Q: The target is the C-terminal sensor domain-containing protein of a DeoR-like transcriptional repressor from Erysipelotrichaceae, possibly just one domain of it: MAKQAWEAEWMAFQQDMDALRAASEMSERVEIARQVARQIRDGDTVFINGSLLALDVLSYIPPNVHTRVVTNNGTIMTLPTYAHRTVLVTGGELVNHVLAGEDAAASVRRQTADLAVLGCDAFDERFVYWSAREASVNEAMVENAKKTIVVAERQKRGQPRYNRKWSRFARAGRSMEIWTGENENEAR

The starting design is a 67-residue minibinder: GVKEILIELFQKMLYDPKKSADKARKQVPIQLKKALAAGMSVDEFFKNVDEAMKYIDKKRKELAAAS

Predicted complex (target, then binder):
């Protein structure tokens, strides 16, 4: 009886800690997305890359802010459409809900944006890291936007894992900020 | 540090599991808020939770085997 009661309570406690972790991780993503959405002005053109965190930013833009969105994120096709938001989806090859390759990059190069909102797989003080497959489209977004905000949970700080082909992008000399939710002014 | 605080909090569950777990449920969010304010990531905090829980589970099994 006491052993079974302890096991039941321990299991319930573990489940509660797992739930707290999941809620806390979601809260970090929501805070990042909310903060970035506040930077988007009425009439802006915004690039959104294949990151789900970057896509989440759209959910926090007020409905009175009209935007034109250019994205290679295929998940956008599962979202509602709105009169205040025009969406252009790039060409390219679709893998894991992300459009990439030469046609995706070319689609972006025909556009300009006020802001690029890009997710990443890792970052450090010198570089942002993303999939080599997505590098050309992400680079086109950086080149053709007035400003870039990279969105990342704090745990993405550091080097990427070796078991995937990564591309690194130099932060130096760019109008690029990394927003992690610790504070909105982590730019340099 | 944070792991040692969590171990101290959780180890009381070895003796009074329900009351101590209820206290820990209230205190862990408080410790999380403090850790985040001090610059620790959510992932880093919950690694400390995992380590503390692993330690207590090991102690509980050792105590059960001794009886």
């Amino acid at each position: 009886m006491a052993k079974q009661a302890w096991e039941a309570e321990w299991m319930a406690f573990q489940q509660d800690m797992d739930a707290l972790r999941a809620a806390s991780e979601m809260s970090e993503r929501v805070e990042i997305a909310r903060q970035v959405a506040r930077q988007i002005r009425d009439g802006d053109t915004v690039f959104i890359n294949g990151s789900l965190l970057a896509l989440d930013v759209l959910s926090y833009i007020p409905p009175n802010v009209h935007t034109r969105v250019v994205t290679n994120n295929g998940t956008i096709m599962t979202l509602p459409t709105y009169a205040h938001r025009t969406v252009l989806v790039t060409g390219g090859e679709l893998v894991n809900h992300v459009l990439a390759g030469e046609d995706a990059a070319a689609s972006v190069r025909r556009q300009t944006a006020d802001l690029a909102v890009l997710g990443c797989d890792a970052f450090d003080e010198r570089f942002v890291y993303w999939s080599a497959r997505e590098a050309s489209v992400n680079e086109a977004m950086v080149e053709n936007a007035k400003k870039t905000i990279v969105v990342a949970e704090r745990q993405k700080r550091g080097q990427p894992r070796y078991n995937r082909k990564w591309s690194r992008f130099a932060r130096a000399g760019r109008s690029m900020e990394i927003w992690t939710g610790e504070n909105e002014n982590e730019a340099r | 540090g944070v792991k040692e605080i969590l171990i101290e909090l959780f180890q009381k569950m070895l003796y009074d599991p329900k009351k101590s777990a209820d206290k820990a449920r209230k205190q862990v969010p408080i410790q999380l808020k403090k850790a985040l304010a001090a610059g620790m990531s959510v992932d880093e905090f919950f690694k400390n939770v995992d380590e503390a829980m692993k330690y207590i589970d090991k102690k509980r099994k050792e105590l059960a085997a001794a009886s």

How does it sit on the target?

A: All structures and outcomes here come from a prediction model rather than measurement, so real binding may differ. The binder's three helices lie against a helical stretch of the target, covering its W6, W10, F13, M17 and L20. Binder R25 forms salt bridges with target E9 and D16, while binder D43 and D50 pair with target R21. The loop before helix 3 meets target R154. This design is our first reference, meaning the best so far, on which each mutant is built.

Q: Rate M to L at position 53: helps, hurts, or neutral?

A: Neutral, by prediction. M53, on binder helix 3, rests against target W10, F13, Q14 and M17. Leucine keeps all but M17, so a similarly sized hydrophobic side chain seems an adequate replacement. The reference keeps methionine.

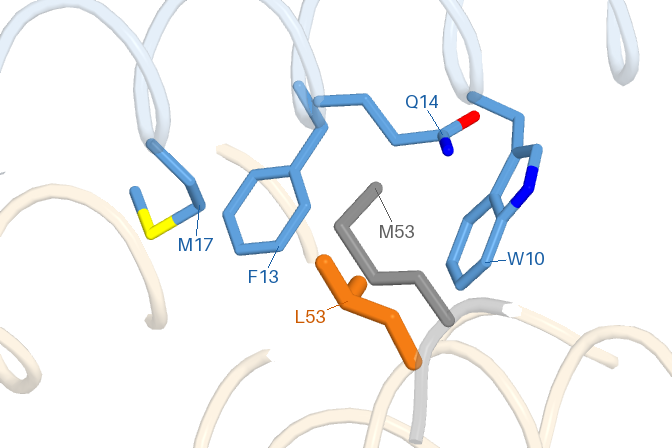
M to L at position 53, with the old side chain gray, the new one orange, and target W10, F13, Q14 and M17 blue. The close-ups each come from a single predicted structure, whose polar contacts are dashed; the discussion ignores those that don't recur across predictions.

Q: Does A to L at position 21, with D to V at position 50, leave binding unchanged?

A: Yes, predicted binding is about the same. Binder L21 adds target F13 to alanine's contact with E9, but V50 gives up the salt bridge to target R21, and binder R25 loses its bridge to E9. Gains and losses may cancel, or each may matter little. Neither substitution is kept.

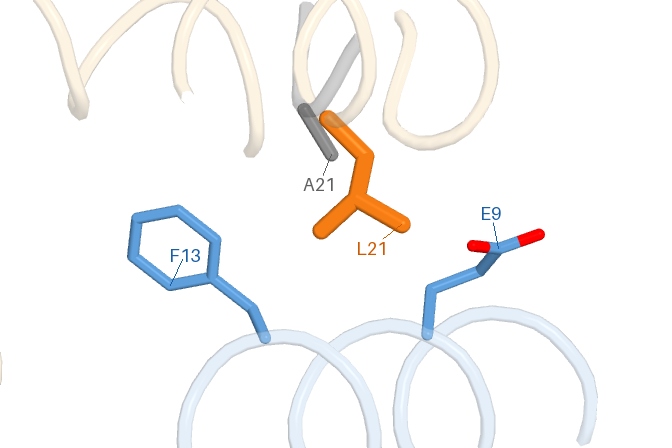
A to L at position 21, with target E9 and F13.

Q: Do L to W at position 36 and F to E at position 46 push affinity up or down?

A: Far down, in the prediction, and the mutant cannot be placed reliably. In the reference, binder L36 only grazes target R154, whereas F46 lies against target L20 and R21. Putting a charge where a ring covered leucine is a plausible cause, though the tryptophan may contribute.

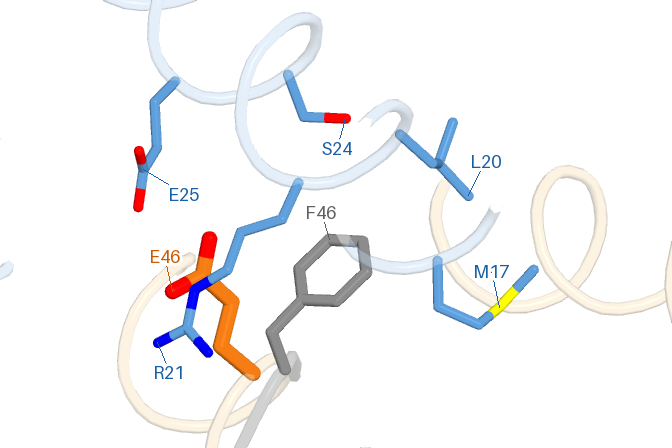
F to E at position 46, laid onto the reference's pose, with target M17, L20, R21, S24 and E25.

Q: True or false: the mutant with P to R at position 17 binds less tightly than the reference.

A: False; modelled binding is roughly equal. Proline, on binder helix 2, touches target W6 and E9, while arginine touches A5 and W6. Its charge finds no salt bridge, which may be why nothing is gained. Proline stays.

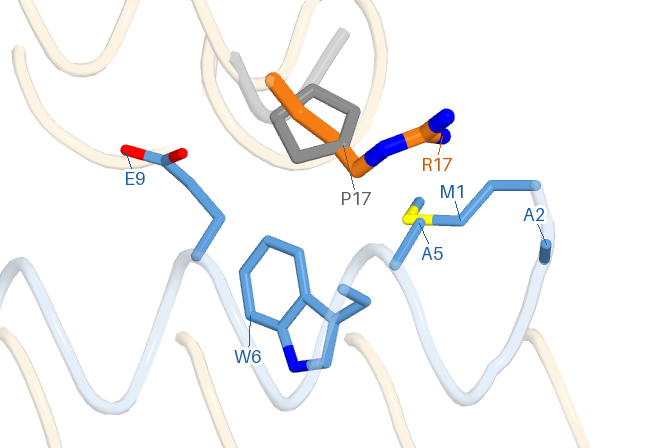
P to R at position 17, with target A5, W6 and E9.

Q: How would you rate M to Y at position 13 together with V to P at position 42?

A: The pair is predicted to hurt. Binder M13 sits against target W10 and F13, but tyrosine makes no lasting contact, although neighboring binder L14 now meets those rings. P42 still touches target S24, as valine did. Lost methionine packing or proline's backbone constraint could be responsible.

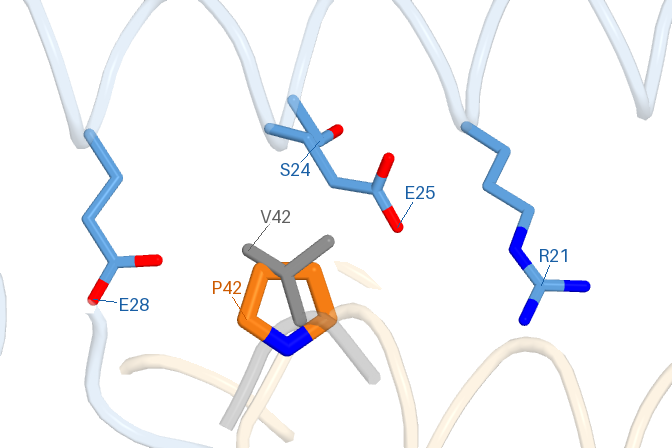
V to P at position 42, with target R21, S24, E25 and E28.

Q: Is binding unchanged by V to A at position 28 plus M to T at position 53?

A: No, computed binding goes down. Binder A28 still reaches target M17, but T53 retains only target W10, losing F13, Q14 and M17. Threonine is probably too short and polar to fill that space, though its effect is not separated from alanine's.

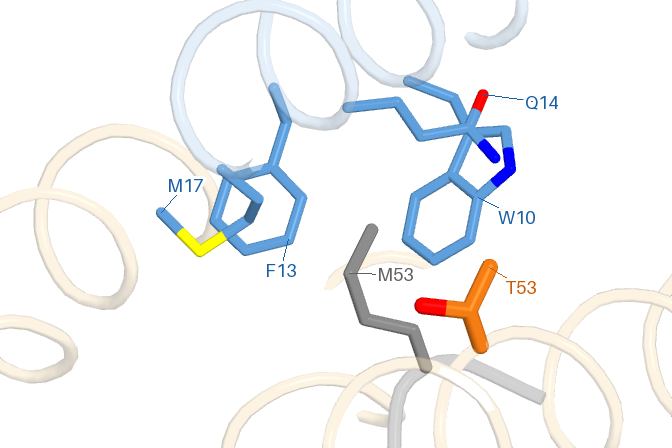
M to T at position 53, with target W10, F13, Q14 and M17.

Q: Which way does A to Q at position 64 move affinity?

A: Neither way, it seems from the prediction. Alanine, near the end of binder helix 3, has no stable target contact, and glutamine merely brushes target K3. The position looks too peripheral to matter much, and alanine stays.

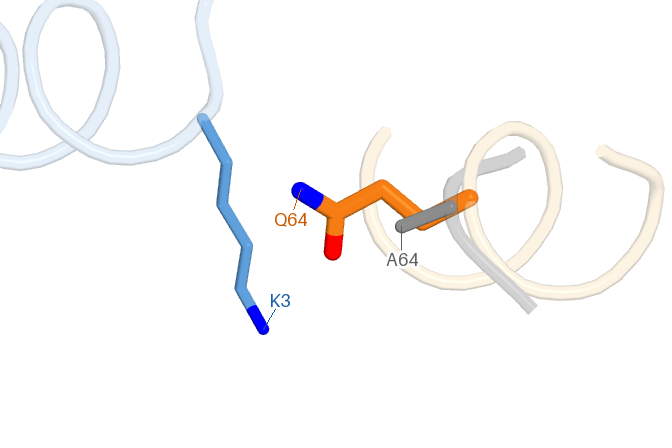
A to Q at position 64, with target K3.

Q: True or false: D to E at position 43 weakens binding.

A: False; expected binding is about equal. The longer acid still touches target Q155 and moves its salt bridge from target R21 to R161, apparently an even trade. The reference stands.

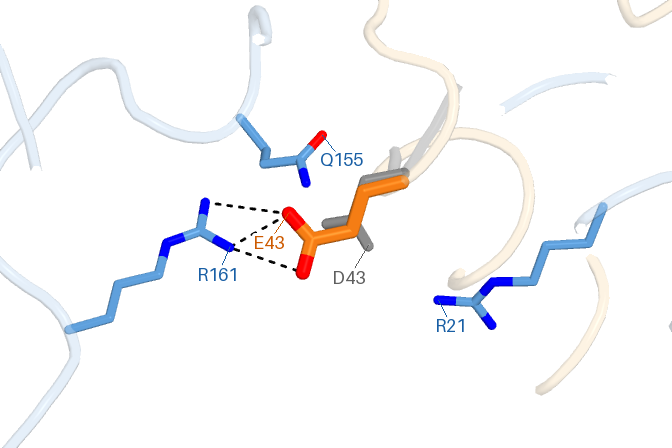
D to E at position 43, with target R21, Q155 and R161.

Q: Does D to E at position 50 help, hurt, or do neither?

A: Neither, as modelled, so it is not kept. Glutamate preserves the charge but loses the salt bridge to target R21. The earlier mutant with valine here also lost it without penalty, suggesting that this bridge adds little, as is common for charge pairs exposed to water.

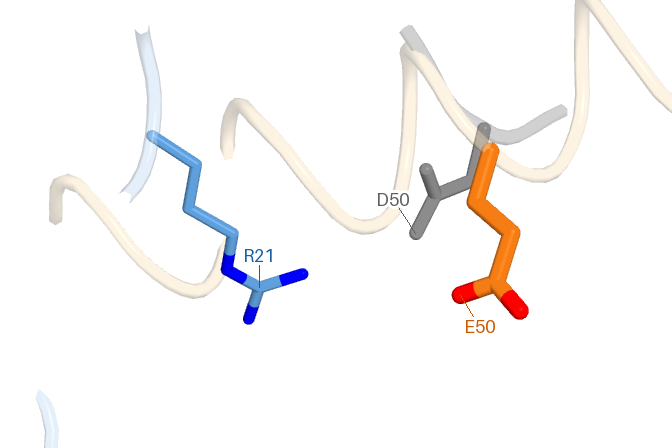
D to E at position 50, with target R21.

Q: Do Y to N at position 15 and D to S at position 43 leave binding unchanged?

A: No, predicted binding goes up, and this mutant becomes the reference. Binder S43 trades the salt bridge with target R21 for a hydrogen bond to Q155. Nearby, binder S41 meets Q155 and binder L36 gains a backbone hydrogen bond to target R154; binder V28 also reaches target L20. A small hydroxyl side chain may let this end settle closer. However, binder N15 grazes target M1, where tyrosine had no lasting contact, and either substitution could be responsible.

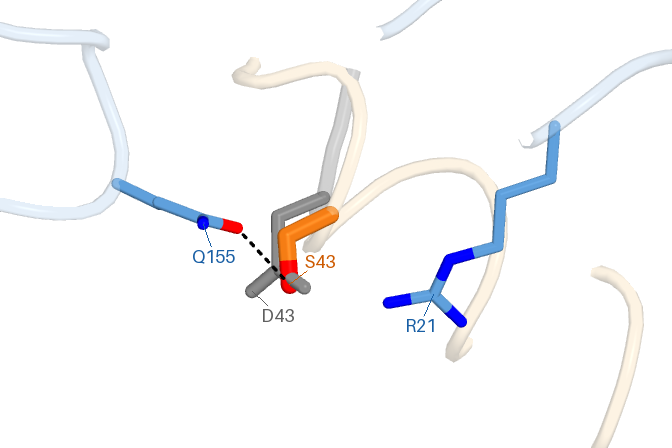
D to S at position 43, with target R21 and Q155.

Q: Does affinity rise or fall with M to W at position 13 and N to K at position 15?

A: It is predicted to fall. Binder M13 lies against target W6, W10 and F13, and tryptophan holds none of them. K15 loses the faint touch on target M1, and binder V28 and P29 leave target L20. As with tyrosine, a bulky ring may fit poorly where flexible methionine lay, though neither ring is tested alone.

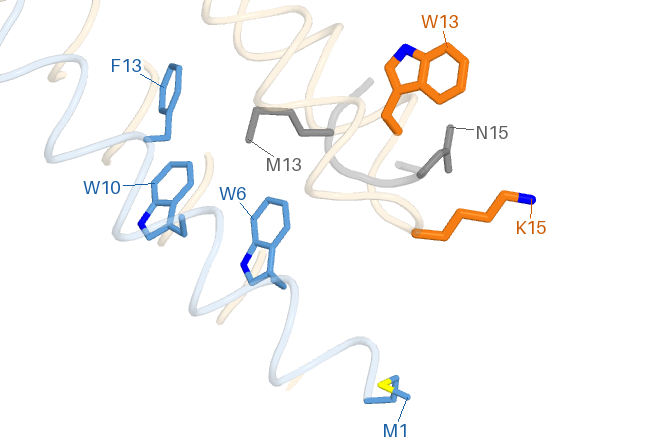
M to W at position 13 and N to K at position 15, with target M1, W6, W10 and F13.

Q: True or false: G to Q at position 39 with M to K at position 53 gives a weaker binder.

A: True, it is expected to bind less tightly. Binder G39, in the loop, makes a backbone hydrogen bond to target R154; glutamine only skims target E182 and E184. K53 keeps target W10 and Q14 but loses F13 and M17. A charge probably suits that nonpolar patch poorly, and the loop may also miss glycine's flexibility.

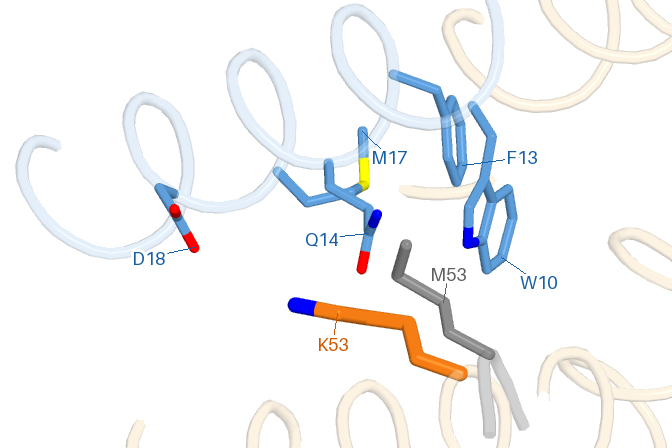
M to K at position 53, with target W10, F13, Q14, M17 and D18.

Q: Rate L to R at position 14: helpful, harmful, or neutral?

A: Harmful, by prediction. Either side chain only grazes target W6, but binder M13 loses target W10 and F13 while binder F10 picks up target W6 and W10. The cost seems indirect, perhaps from a shift in how helix 1 sits.

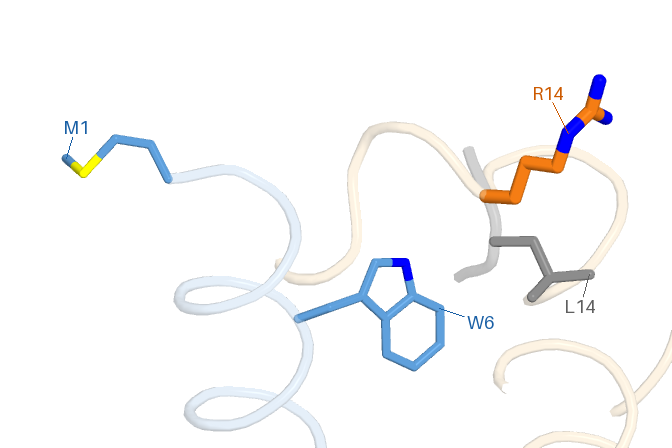
L to R at position 14, with target M1 and W6.

Q: Does binding stay the same with K to R at position 18 and M to W at position 53?

A: No, computed binding drops sharply. Binder residue 18 brushes target E9 either way. W53 keeps target W10, F13 and Q14 but loses M17. Leucine did that harmlessly, so the wider changes may matter more: binder V49 also leaves target M17, and V28 leaves target L20. Tryptophan's bulk may wedge the surfaces apart, although arginine's share is unknown.

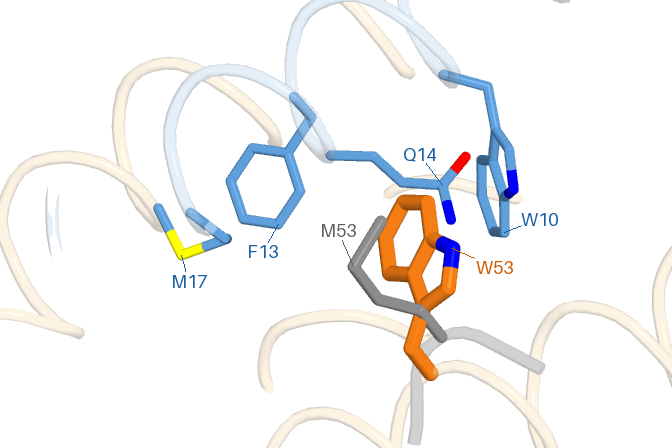
M to W at position 53, with target W10, F13, Q14 and M17.

Q: In your view, do F to Q at position 46 and R to I at position 60 raise or lower affinity?

A: They lower predicted affinity greatly, leaving no dependable bound structure. In the reference, binder F46 covers target L20 and R21, and R60 rests on target W6 while pairing with E7. Either loss could matter, but a second collapse with a polar residue at 46 points toward the phenylalanine.

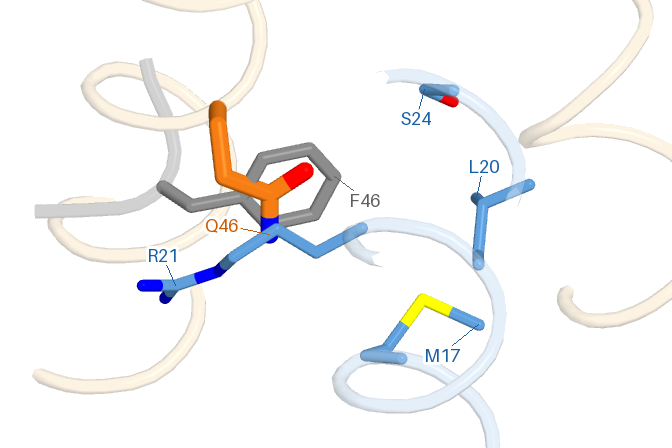
F to Q at position 46, with target M17, L20, R21 and S24.

Q: True or false: A to V at position 21 plus D to T at position 57 loosens binding.

A: False; binding is modelled as roughly equal. Binder residue 21 switches from target E9 to F13, and T57 hydrogen bonds to target W10, which aspartate simply leaned against. Binder V28 loses target L20, perhaps offsetting any gain. The reference stands.

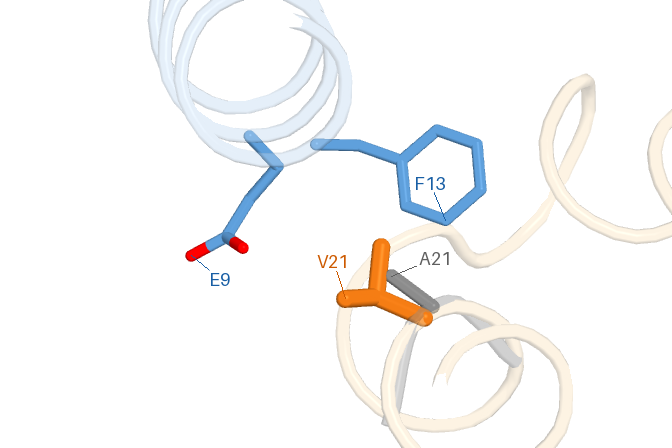
A to V at position 21, with target E9 and F13.

Q: What is your rating of V to M at position 49?

A: It hurts predicted binding. Both side chains touch target M17, but with methionine, binder V28 loses target L20, and binder L36 and M40 lose their backbone hydrogen bonds to target R154. The longer chain may crowd a spot that valine already fills.

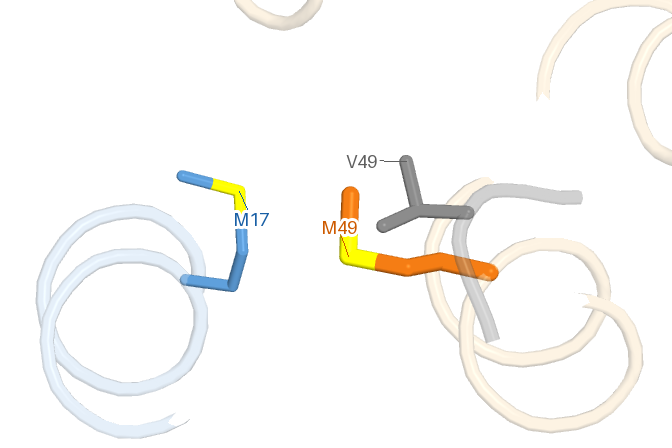
V to M at position 49, with target M17.

Q: Does V to I at position 42 leave binding unchanged?

A: No, predicted binding goes up, and this mutant becomes the reference. At the start of binder helix 3, valine touches only target S24, while isoleucine also reaches E25 and E28. Its extra carbon probably lies against the nonpolar stems of those glutamates, outweighing the loss of binder M40's backbone hydrogen bond to target R154.

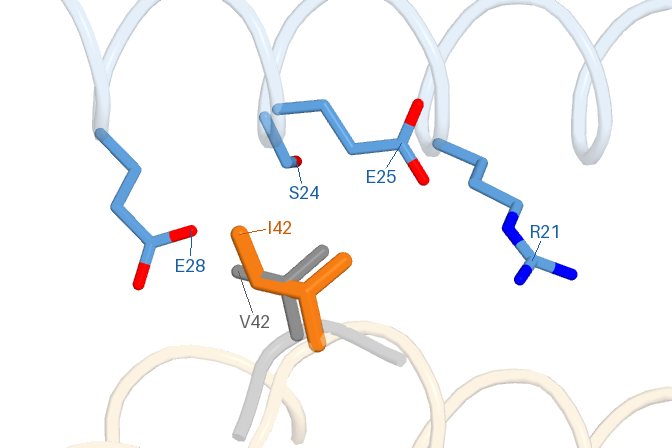
V to I at position 42, with target R21, S24, E25 and E28.

Q: Which design is best overall?

A: The one carrying Y to N at position 15, V to I at position 42 and D to S at position 43. It is predicted to be far better than the start, with a confidently modelled interface: GVKEILIELFQKMLNDPKKSADKARKQVPIQLKKALAAGMSISEFFKNVDEAMKYIDKKRKELAAAS

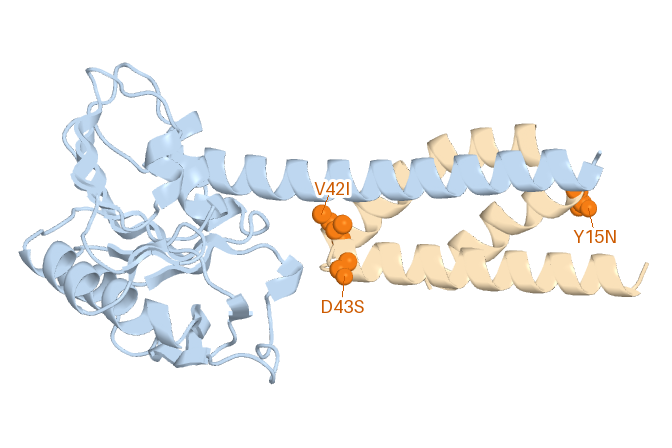
The final complex, with the target pale blue, the binder pale orange, and side chains that differ from the start as orange spheres.

Q: What does this target want from a binder?

A: The predictions favor closely fitted hydrophobic side chains along target W6, W10, F13, M17 and L20. On the binder, that means phenylalanine at 46, compact valine at 49, flexible methionine at 13, and methionine or leucine at 53, supported by F10, V28 and I56. Binder R25 supplies a positive charge beside target E9 and D16. At the start of helix 3, they favor isoleucine at 42 and serine at 43, facing target Q155, although serine's benefit is seen only alongside asparagine at 15.

They disfavor polar residues at binder position 46, large rings at 13, and threonine, lysine or tryptophan at 53, all inferred from paired substitutions. Single substitutions argue against arginine at 14 and methionine at 49. Salt bridges to target R21 appear individually dispensable, so the predictions favor preserving the fit of the hydrophobic center and adding modest contact at its edge.